Side-chain requirements for binding the β-sheet face of a PilZ domain

An exposed β-sheet poses an awkward chemical problem, because a partner must cover its nonpolar patches while accommodating the charges interspersed among them. The site considered here, on a PilZ domain-containing protein from Cystobacterineae, combined alanines and aromatic rings with several arginines, and was addressed by a helical minibinder of 81 residues. All structures and outcomes came from a structure prediction model rather than from measurement, and real binding may differ.

Target sequence: MSSSSSQGRDKRVYPRIQVALTAHCRIGNRFIRDAVADLSEGGLYLRTREPAREGTAVRVALALPFADGPRYCTLVGSVARVDRDSRGLTKGLGVSFETIETEVPDREALKGFLAKAG

Starting binder sequence: SIVEILDKMSREQLRIFAKYLYNVLEGGDIEEIEKAAEELMEEGFDEETVEEIAKALKELSPKRRKQLAKFIETLLEMFDS

In silico complex, binder last:
Amino acid sequence: MSSSSSQGRDKRVYPRIQVALTAHCRIGNRFIRDAVADLSEGGLYLRTREPAREGTAVRVALALPFADGPRYCTLVGSVARVDRDSRGLTKGLGVSFETIETEVPDREALKGFLAKAG
Amino acid sequence: SIVEILDKMSREQLRIFAKYLYNVLEGGDIEEIEKAAEELMEEGFDEETVEEIAKALKELSPKRRKQLAKFIETLLEMFDS
């Protein structure tokens, strides 16, 4: 259920947690591996120099650490934001996940990781 | 750990690993894991890497082994598509 609050401020629904993970990503036609700076139920921030445009399709594969071994999830989404340095070169990408295309077990693994990593 | 090893594998190393891992997971026993480890060494994986792979596979439940295989398949699809 989406929030109906609309007082001119748009606080994000999903808090972001700082993490130390490698993301394996397909961004458009390119495959990259780069560090995840933060992660939430709704997205992640990828520290990367890879150029991309907002709206580019992204598939992300993560190996989430749990005490009894890693659990894996694949998330589908798109580039929601491109962060650039002072010279205009990409320094990071915000990725927004699409809940409809993410399998339910993958979503539960992500939720469990975030609840423990907090 | 197996995650750190996977993070460093090249596309070709992942392809080779998946080939032997899928055969082992379909058979599922420790003897087959050790045979796959020997085959990985013949393909050029170093002994420490192969020992960590074999140890990790022996410690994983059947469910977790299948999840690992699916993850590697996903990574290969990302390389190839």

Initially, the binder's fifth helix laid Phe71 over target Ala61, Leu62, Ala63 and Tyr72, and Met78 among target Arg26, Phe31 and Arg59. Its first helix reached target Thr22, His24, Arg33, Ala63 and Pro70. Each candidate was made from, and compared with, the best design so far, termed the reference. Replacements were always in the binder.

1. Replacing Phe71 with Tyr and Leu75 with Ile, both in the fifth helix, was predicted to be beneficial. Tyr71 preserved the ring's contacts with target Ala61, Leu62, Ala63 and Tyr72, while Ile75 kept target His24 and also reached Phe31. Binder Arg64 gained a hydrogen bond to the backbone of target Asp68. Broader nonpolar coverage may have helped, although neither replacement was tested alone. This candidate became the reference.

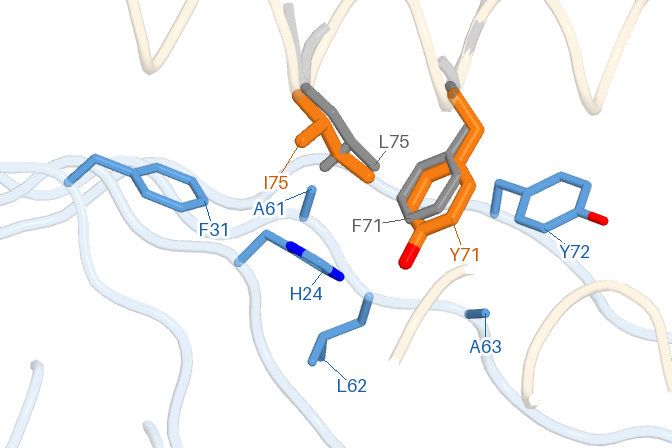
Phe71 to Tyr and Leu75 to Ile, with old side chains gray, new ones orange, and target His24, Phe31, Ala61, Leu62, Ala63 and Tyr72 blue. Here and below, any dashes link polar atoms that lie close in one sampled model; a bond that most other predictions lack is treated as absent in the text.

2. Tyr71 to Gly with Met78 to Ile was predicted to diminish binding greatly. Glycine, lacking a side chain, only grazed target Tyr72 and abandoned Ala61 through Ala63. Ile78 retained target Arg26, Phe31 and Arg59 but fell short of Cys25, Val60 and Ala61, which methionine had reached. Either loss of coverage could have been responsible.

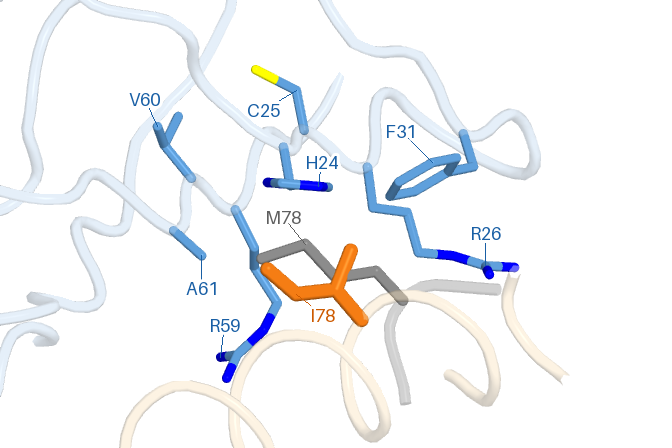
Met78 to Ile beside target Cys25, Arg26, Phe31, Arg59, Val60 and Ala61.

3. Phe79 to Met, near the end of the fifth helix, was predicted to boost binding. Both side chains rested against target Phe31, so the contacts did not explain the gain, though a flexible thioether may have fitted that ring more comfortably. Met79 was carried forward in the new reference.

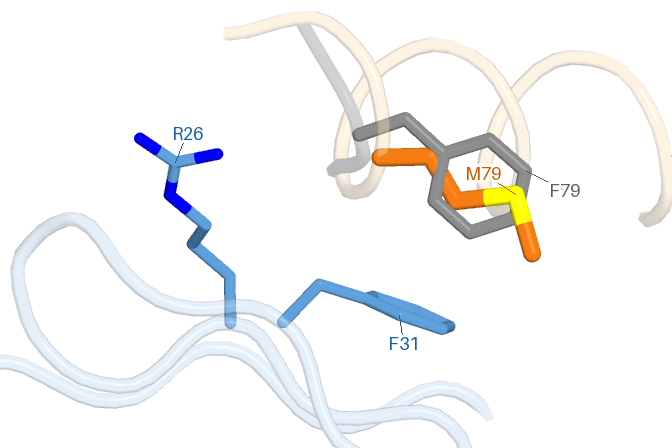
Phe79 to Met beside target Arg26 and Phe31.

4. Leu68 to Arg, in the fifth helix, was predicted to be strongly deleterious. Arginine kept leucine's contact with target Tyr72 and added a hydrogen bond to it. However, hydrogen bonds disappeared between binder Asp7 and target His24, and between binder Arg64 and the backbone of target Asp68 and Pro70. A long, charged group in place of a compact nonpolar one probably disturbed the surrounding fit.

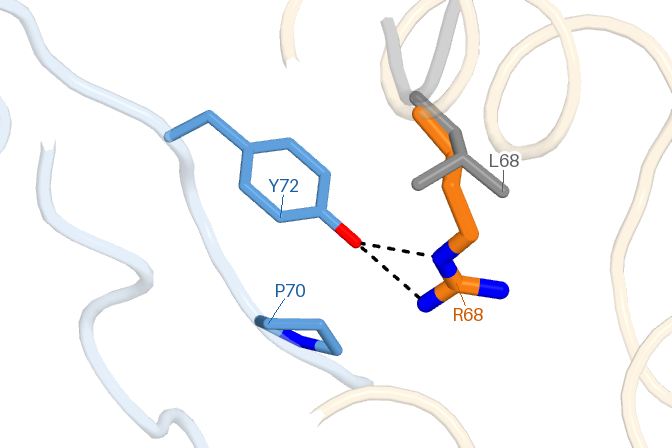
Leu68 to Arg beside target Pro70 and Tyr72.

5. The candidate carrying Asp7 to Tyr, in the first helix, was predicted to bind more weakly. Tyrosine stayed against target Thr22 and leaned on Arg33, but lacked aspartate's hydrogen bond to His24. Farther away, binder Arg64 lost its hydrogen bonds to the target backbone and binder Gln67 left target Tyr72, suggesting that the bulky ring shifted the interface.

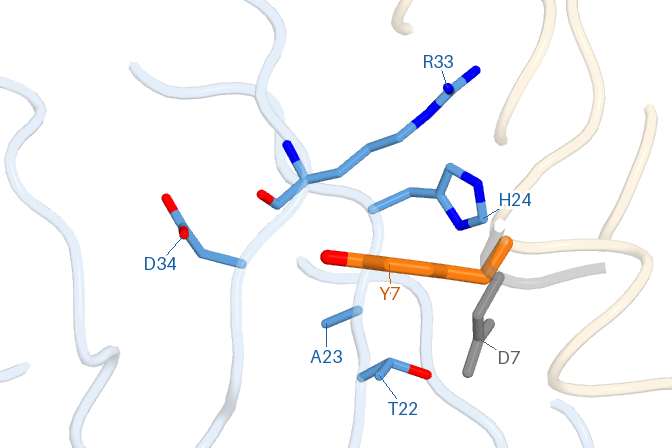
Asp7 to Tyr beside target Thr22, His24 and Arg33.

6. Met78 to Asp was predicted to be harmful. Aspartate formed a salt bridge with target Arg59, but gave up contact with Cys25, Val60 and Ala61 and the backbone hydrogen bond with Arg26. Binder Arg64 also lost its salt bridge to target Asp68. Despite the flanking arginines, charge pairing apparently could not repay the loss of nonpolar contact.

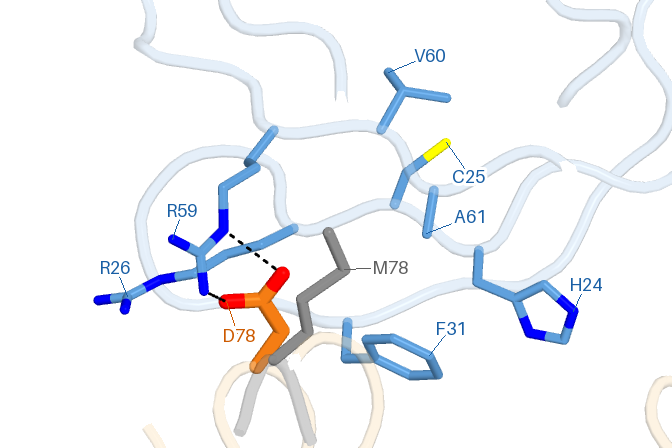
Met78 to Asp beside target Cys25, Arg26, Phe31, Arg59, Val60 and Ala61.

7. Together, Val3 to Asn, Asp7 to Gln and Lys8 to Ile in the first helix were predicted to diminish binding sharply. Asn3 scarcely met target Ala63 and Pro70, where valine had nestled. Gln7 kept target Thr22 without the hydrogen bonds to His24 and Arg33, and position 8 remained peripheral. A polar amide facing a nonpolar patch was a plausible cause, but was not isolated.

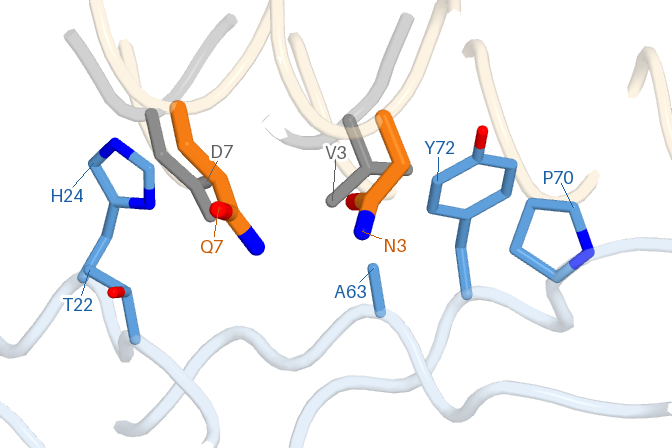
Asp7 to Gln and Val3 to Asn beside target Thr22, His24, Ala63, Pro70 and Tyr72.

8. Tyr71 to Asp was predicted to be very harmful. Aspartate still touched target Tyr72 and hydrogen-bonded to its backbone, but no longer covered Ala61, Leu62 and Ala63. This single replacement showed that position 71 mattered in the model, presumably because the small alanines left room for a broad ring and offered a carboxylate little compensation for shedding water.

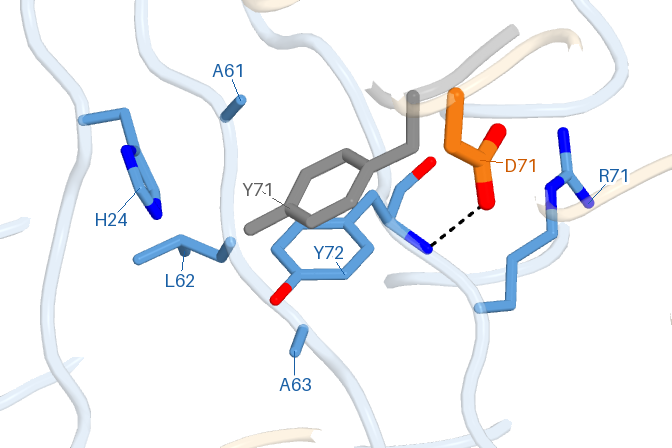
Tyr71 to Asp beside target Ala61, Leu62, Ala63 and Tyr72.

9. With Met79 changed to Glu, the design was predicted to bind more weakly. Contact with target Phe31 persisted, and nothing changed elsewhere. The penalty may therefore have been chemical, since an aromatic face generally suits a thioether better than a negative charge.

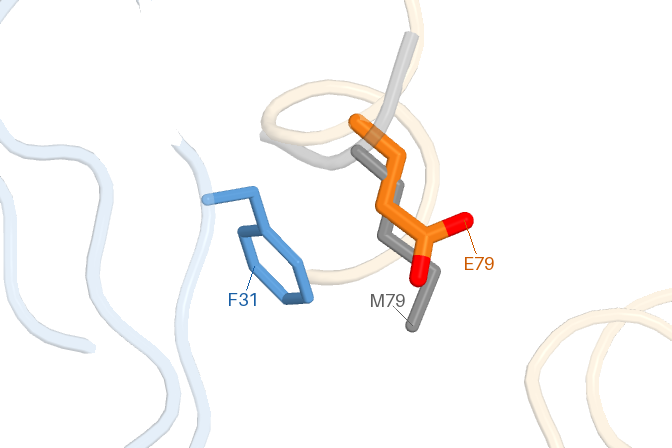
Met79 to Glu beside target Phe31.

10. The combination of Gln67 to Pro, Met79 to His and Asp80 to Leu was predicted to be deleterious. Pro67 and His79 maintained the contacts with target Tyr72 and Phe31, respectively, while Leu80 lost a marginal approach to Arg26. These small differences explained little. Proline may have strained the fifth helix, or the more polar histidine may have substituted poorly for methionine.

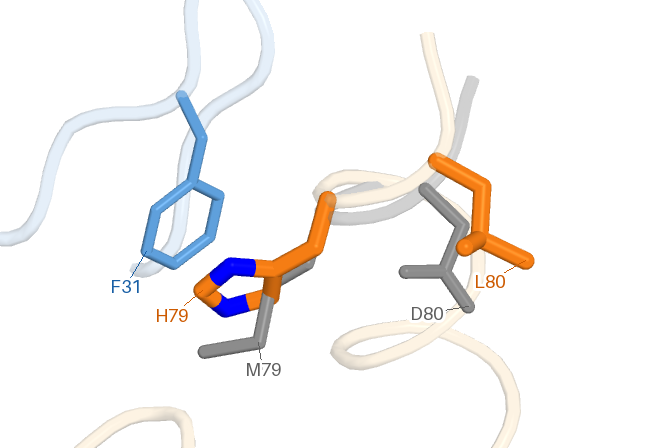
Met79 to His and Asp80 to Leu, shown with target Phe31.

11. Leu68 to Arg with Met78 to Phe was predicted to diminish binding severely. Phe78 retained all of methionine's contacts and added target His24. Arg68 again hydrogen-bonded to target Tyr72, while binder Arg64 lost its bond to the backbone of target Pro70. Because Arg68 alone had been very harmful in candidate 4, it was the likelier cause, leaving the effect of Phe78 unresolved.

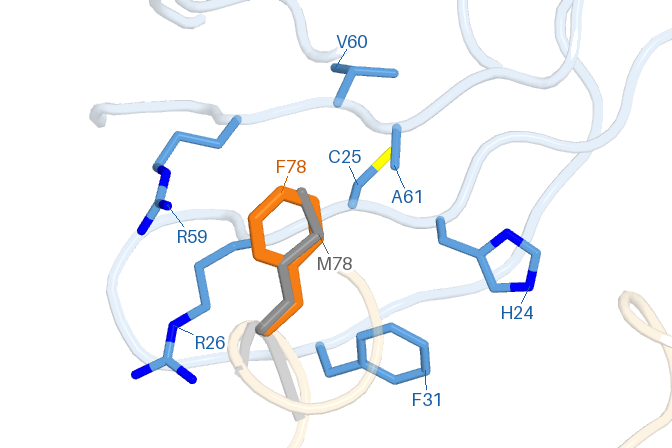
Met78 to Phe beside target His24, Arg26, Phe31, Arg59 and Ala61.

12. Met9 to Gln, in the loop after the first helix, and Met79 to Tyr were jointly predicted to be highly deleterious. Position 9 kept its backbone hydrogen bond with target Arg33, and Tyr79 still lay against target Phe31. The contacts offered no explanation, and the cost could not be assigned to either replacement.

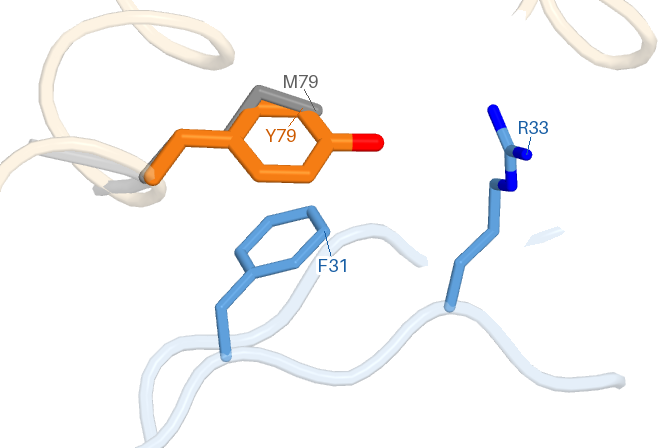
Met79 to Tyr beside target Phe31 and Arg33.

13. Asp7 to Ala, Tyr71 to Phe and Ser81 to Asn were together predicted to be neutral. Ala7 lost the hydrogen bond to target His24 but kept Thr22 and the backbone bond with Arg33. Phe71 covered the same residues as tyrosine, and terminal Asn81 only skimmed target Arg26 and Asn29. Unless opposing effects cancelled, the Asp7 carboxylate and Tyr71 hydroxyl were dispensable. The reference was unchanged.

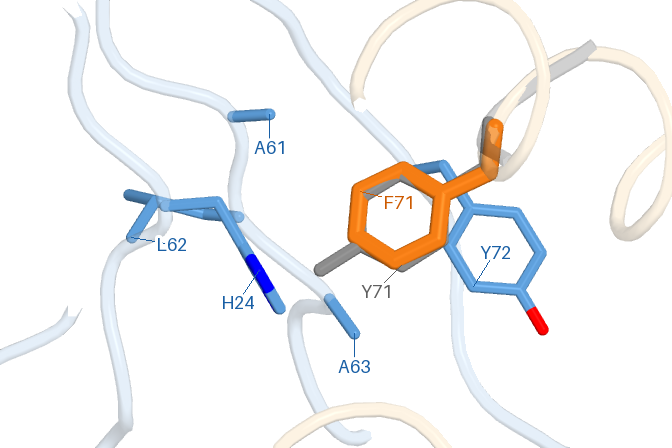
Tyr71 to Phe beside target Ala61, Leu62, Ala63 and Tyr72.

14. Val3 to Leu was predicted to be harmless, though it brought no advantage and was not retained. Leucine met target Ala63 and Pro70 just as valine had, suggesting that this patch accepted either aliphatic side chain.

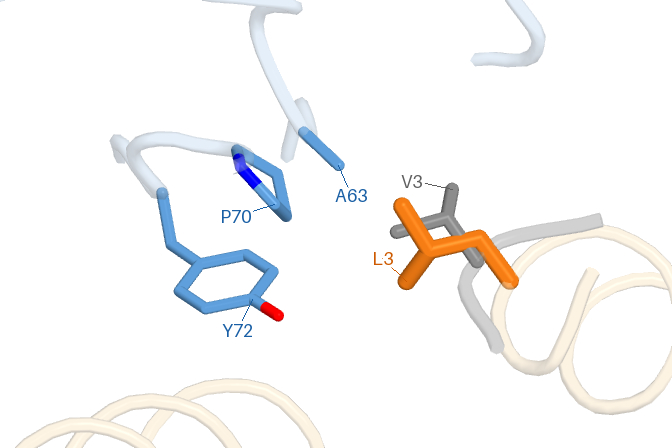
Val3 to Leu beside target Ala63, Pro70 and Tyr72.

15. A candidate combining Lys8 to Tyr, Leu68 to Ile and Thr74 to Leu was predicted to bind more weakly. Tyr8 remained at the fringe of target Arg33, Ile68 kept target Tyr72, and Leu74 only brushed the target's Thr74. Binder Met78 lost target Val60. The larger side chains thus made no firm new contacts, but the source of the penalty remained unclear.

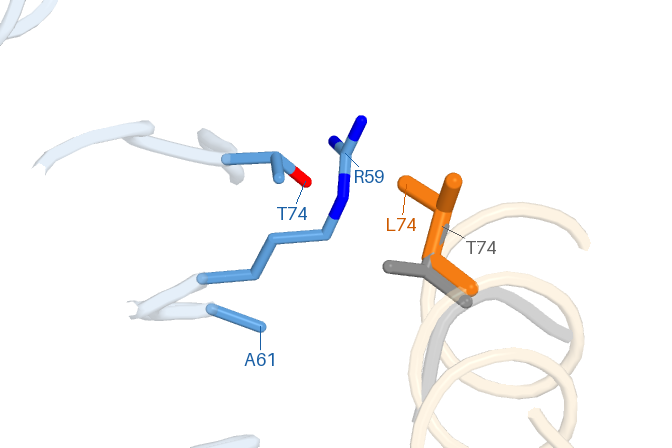
Binder Thr74 to Leu beside target Arg59, Ala61 and Thr74.

16. Lys8 to Arg, Tyr71 to Arg and Ser81 to Ala were collectively predicted to be harmful. Arg71 kept target Tyr72 and hydrogen-bonded to the Leu62 backbone, but relinquished Ala61 and Ala63. Arg8 stayed peripheral, and Ala81 made a backbone hydrogen bond with target Arg26. As in candidate 8, new polar bonds seemed a poor exchange for the ring.

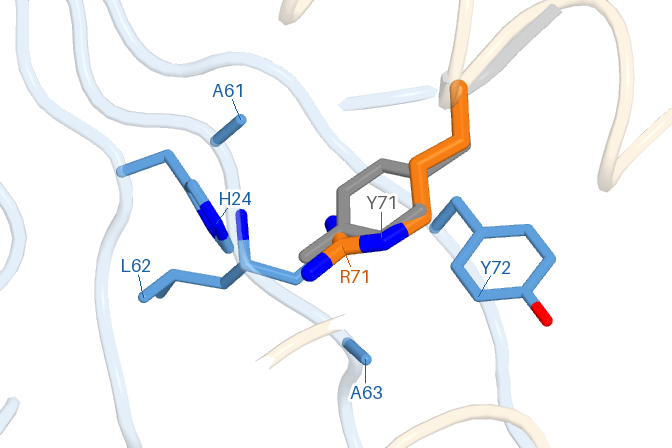
Tyr71 to Arg beside target Ala61, Leu62, Ala63 and Tyr72.

17. Ile75 to Trp was predicted to be severely deleterious. Isoleucine had fitted against target His24 and Phe31, whereas the tryptophan variant could not be placed reliably on the target. The indole may have been too large for this space, although no dependable contacts were available to support that reading.

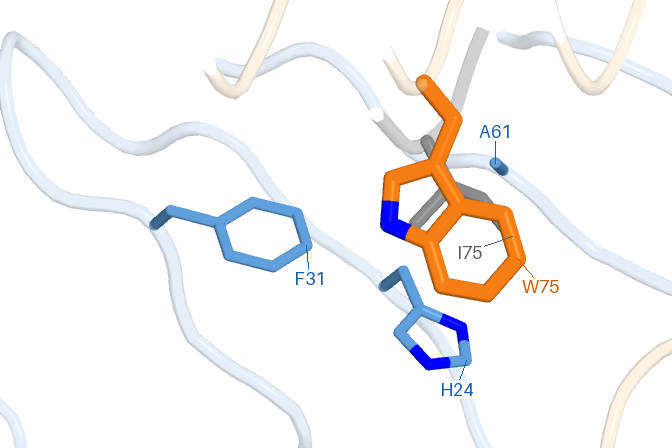
Ile75 to Trp, shown with target His24, Phe31 and Ala61.

18. With Met9 to Trp, Gln67 to Glu and Tyr71 to Ile, the design was predicted to bind far more weakly. Trp9 preserved the backbone bond with target Arg33, but Glu67 largely withdrew from target Tyr72. Ile71 touched target Ala61 and Tyr72 while missing Leu62 and Ala63. Hydrophobicity alone may not have sufficed at position 71, though the other replacements could also have contributed.

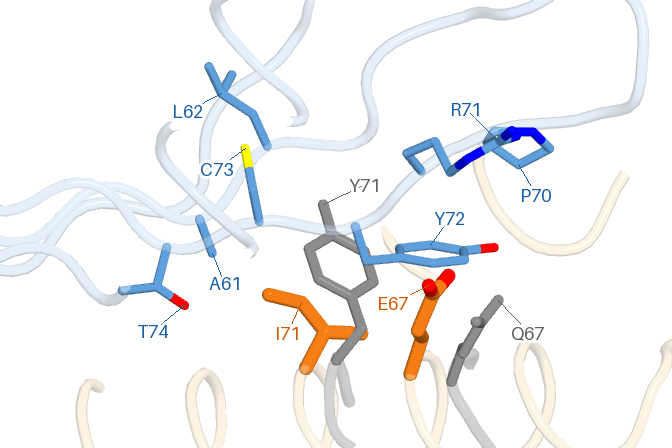
Tyr71 to Ile and Gln67 to Glu beside target Ala61, Leu62, Pro70, Arg71 and Tyr72.

19. Leu6 to Met, Pro62 to Lys and Met78 to Phe were together predicted to be helpful. Phe78 covered methionine's partners and added target His24, though it lost the backbone bond with Arg26. Met6, like leucine, hardly reached target Arg33, and position 62 still made no lasting contact. Binder Arg11 newly touched target Phe31 and hydrogen-bonded to its backbone, binder Val3 gained target Tyr72, and binder Asp7 lost its bond to target His24. The broader ring was a plausible contributor, but indirect effects of the other replacements could not be excluded. All were retained.

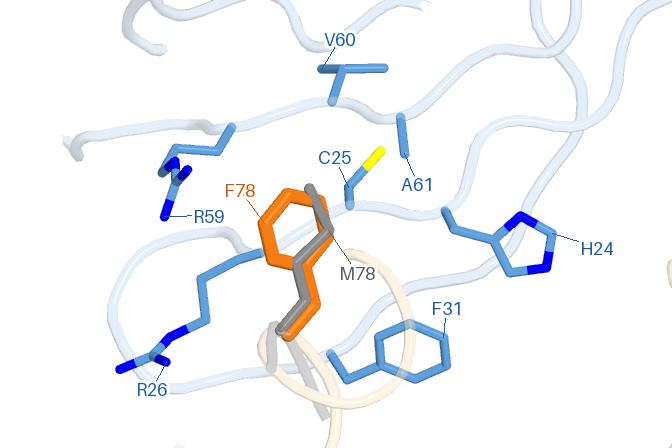
Met78 to Phe beside target His24, Cys25, Arg26, Phe31, Arg59, Val60 and Ala61.

Candidate 19 was the best design overall. It carried Met6, Lys62, Tyr71, Ile75, Phe78 and Met79, had a confidently modelled interface, and was predicted to bind far more tightly than the starting design.

Final binder sequence: SIVEIMDKMSREQLRIFAKYLYNVLEGGDIEEIEKAAEELMEEGFDEETVEEIAKALKELSKKRRKQLAKYIETILEFMDS

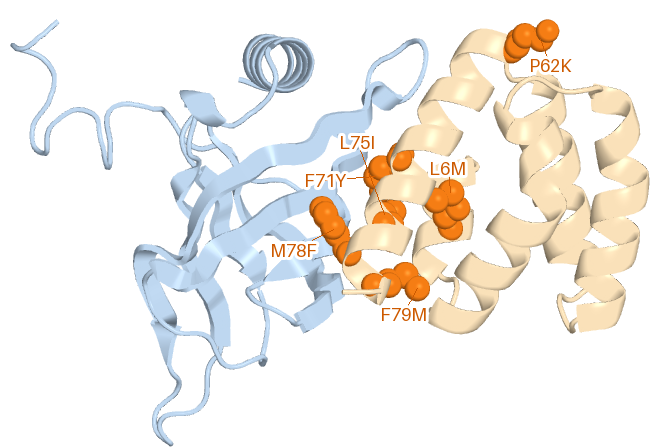
The final complex, with the target pale blue, the binder pale orange, and side chains that differ from the start as orange spheres.

Overall, the predictions favored a largely nonpolar face along the binder's fifth helix. This comprised Tyr or Phe at position 71 over target Ala61 through Ala63 and Tyr72, a medium aliphatic residue at 75 against target His24 and Phe31, Phe or Met at 78 reaching from target Arg26 to Ala61, and Met at 79 against target Phe31. Around it, the preferred designs kept Leu68 against target Tyr72 and accepted Val or Leu at position 3. In the final model, salt bridges lay at the margins, joining binder Arg64 to target Asp68 and binder Glu77 to target Arg59.

The predictions disfavored carboxylates at binder positions 71, 78 and 79, arginine at 68, tryptophan at 75 and tyrosine at 7. Every candidate without an aromatic ring at 71 also fared worse, and an added hydrogen bond or salt bridge did not appear to compensate for uncovering the nonpolar centre of the sheet.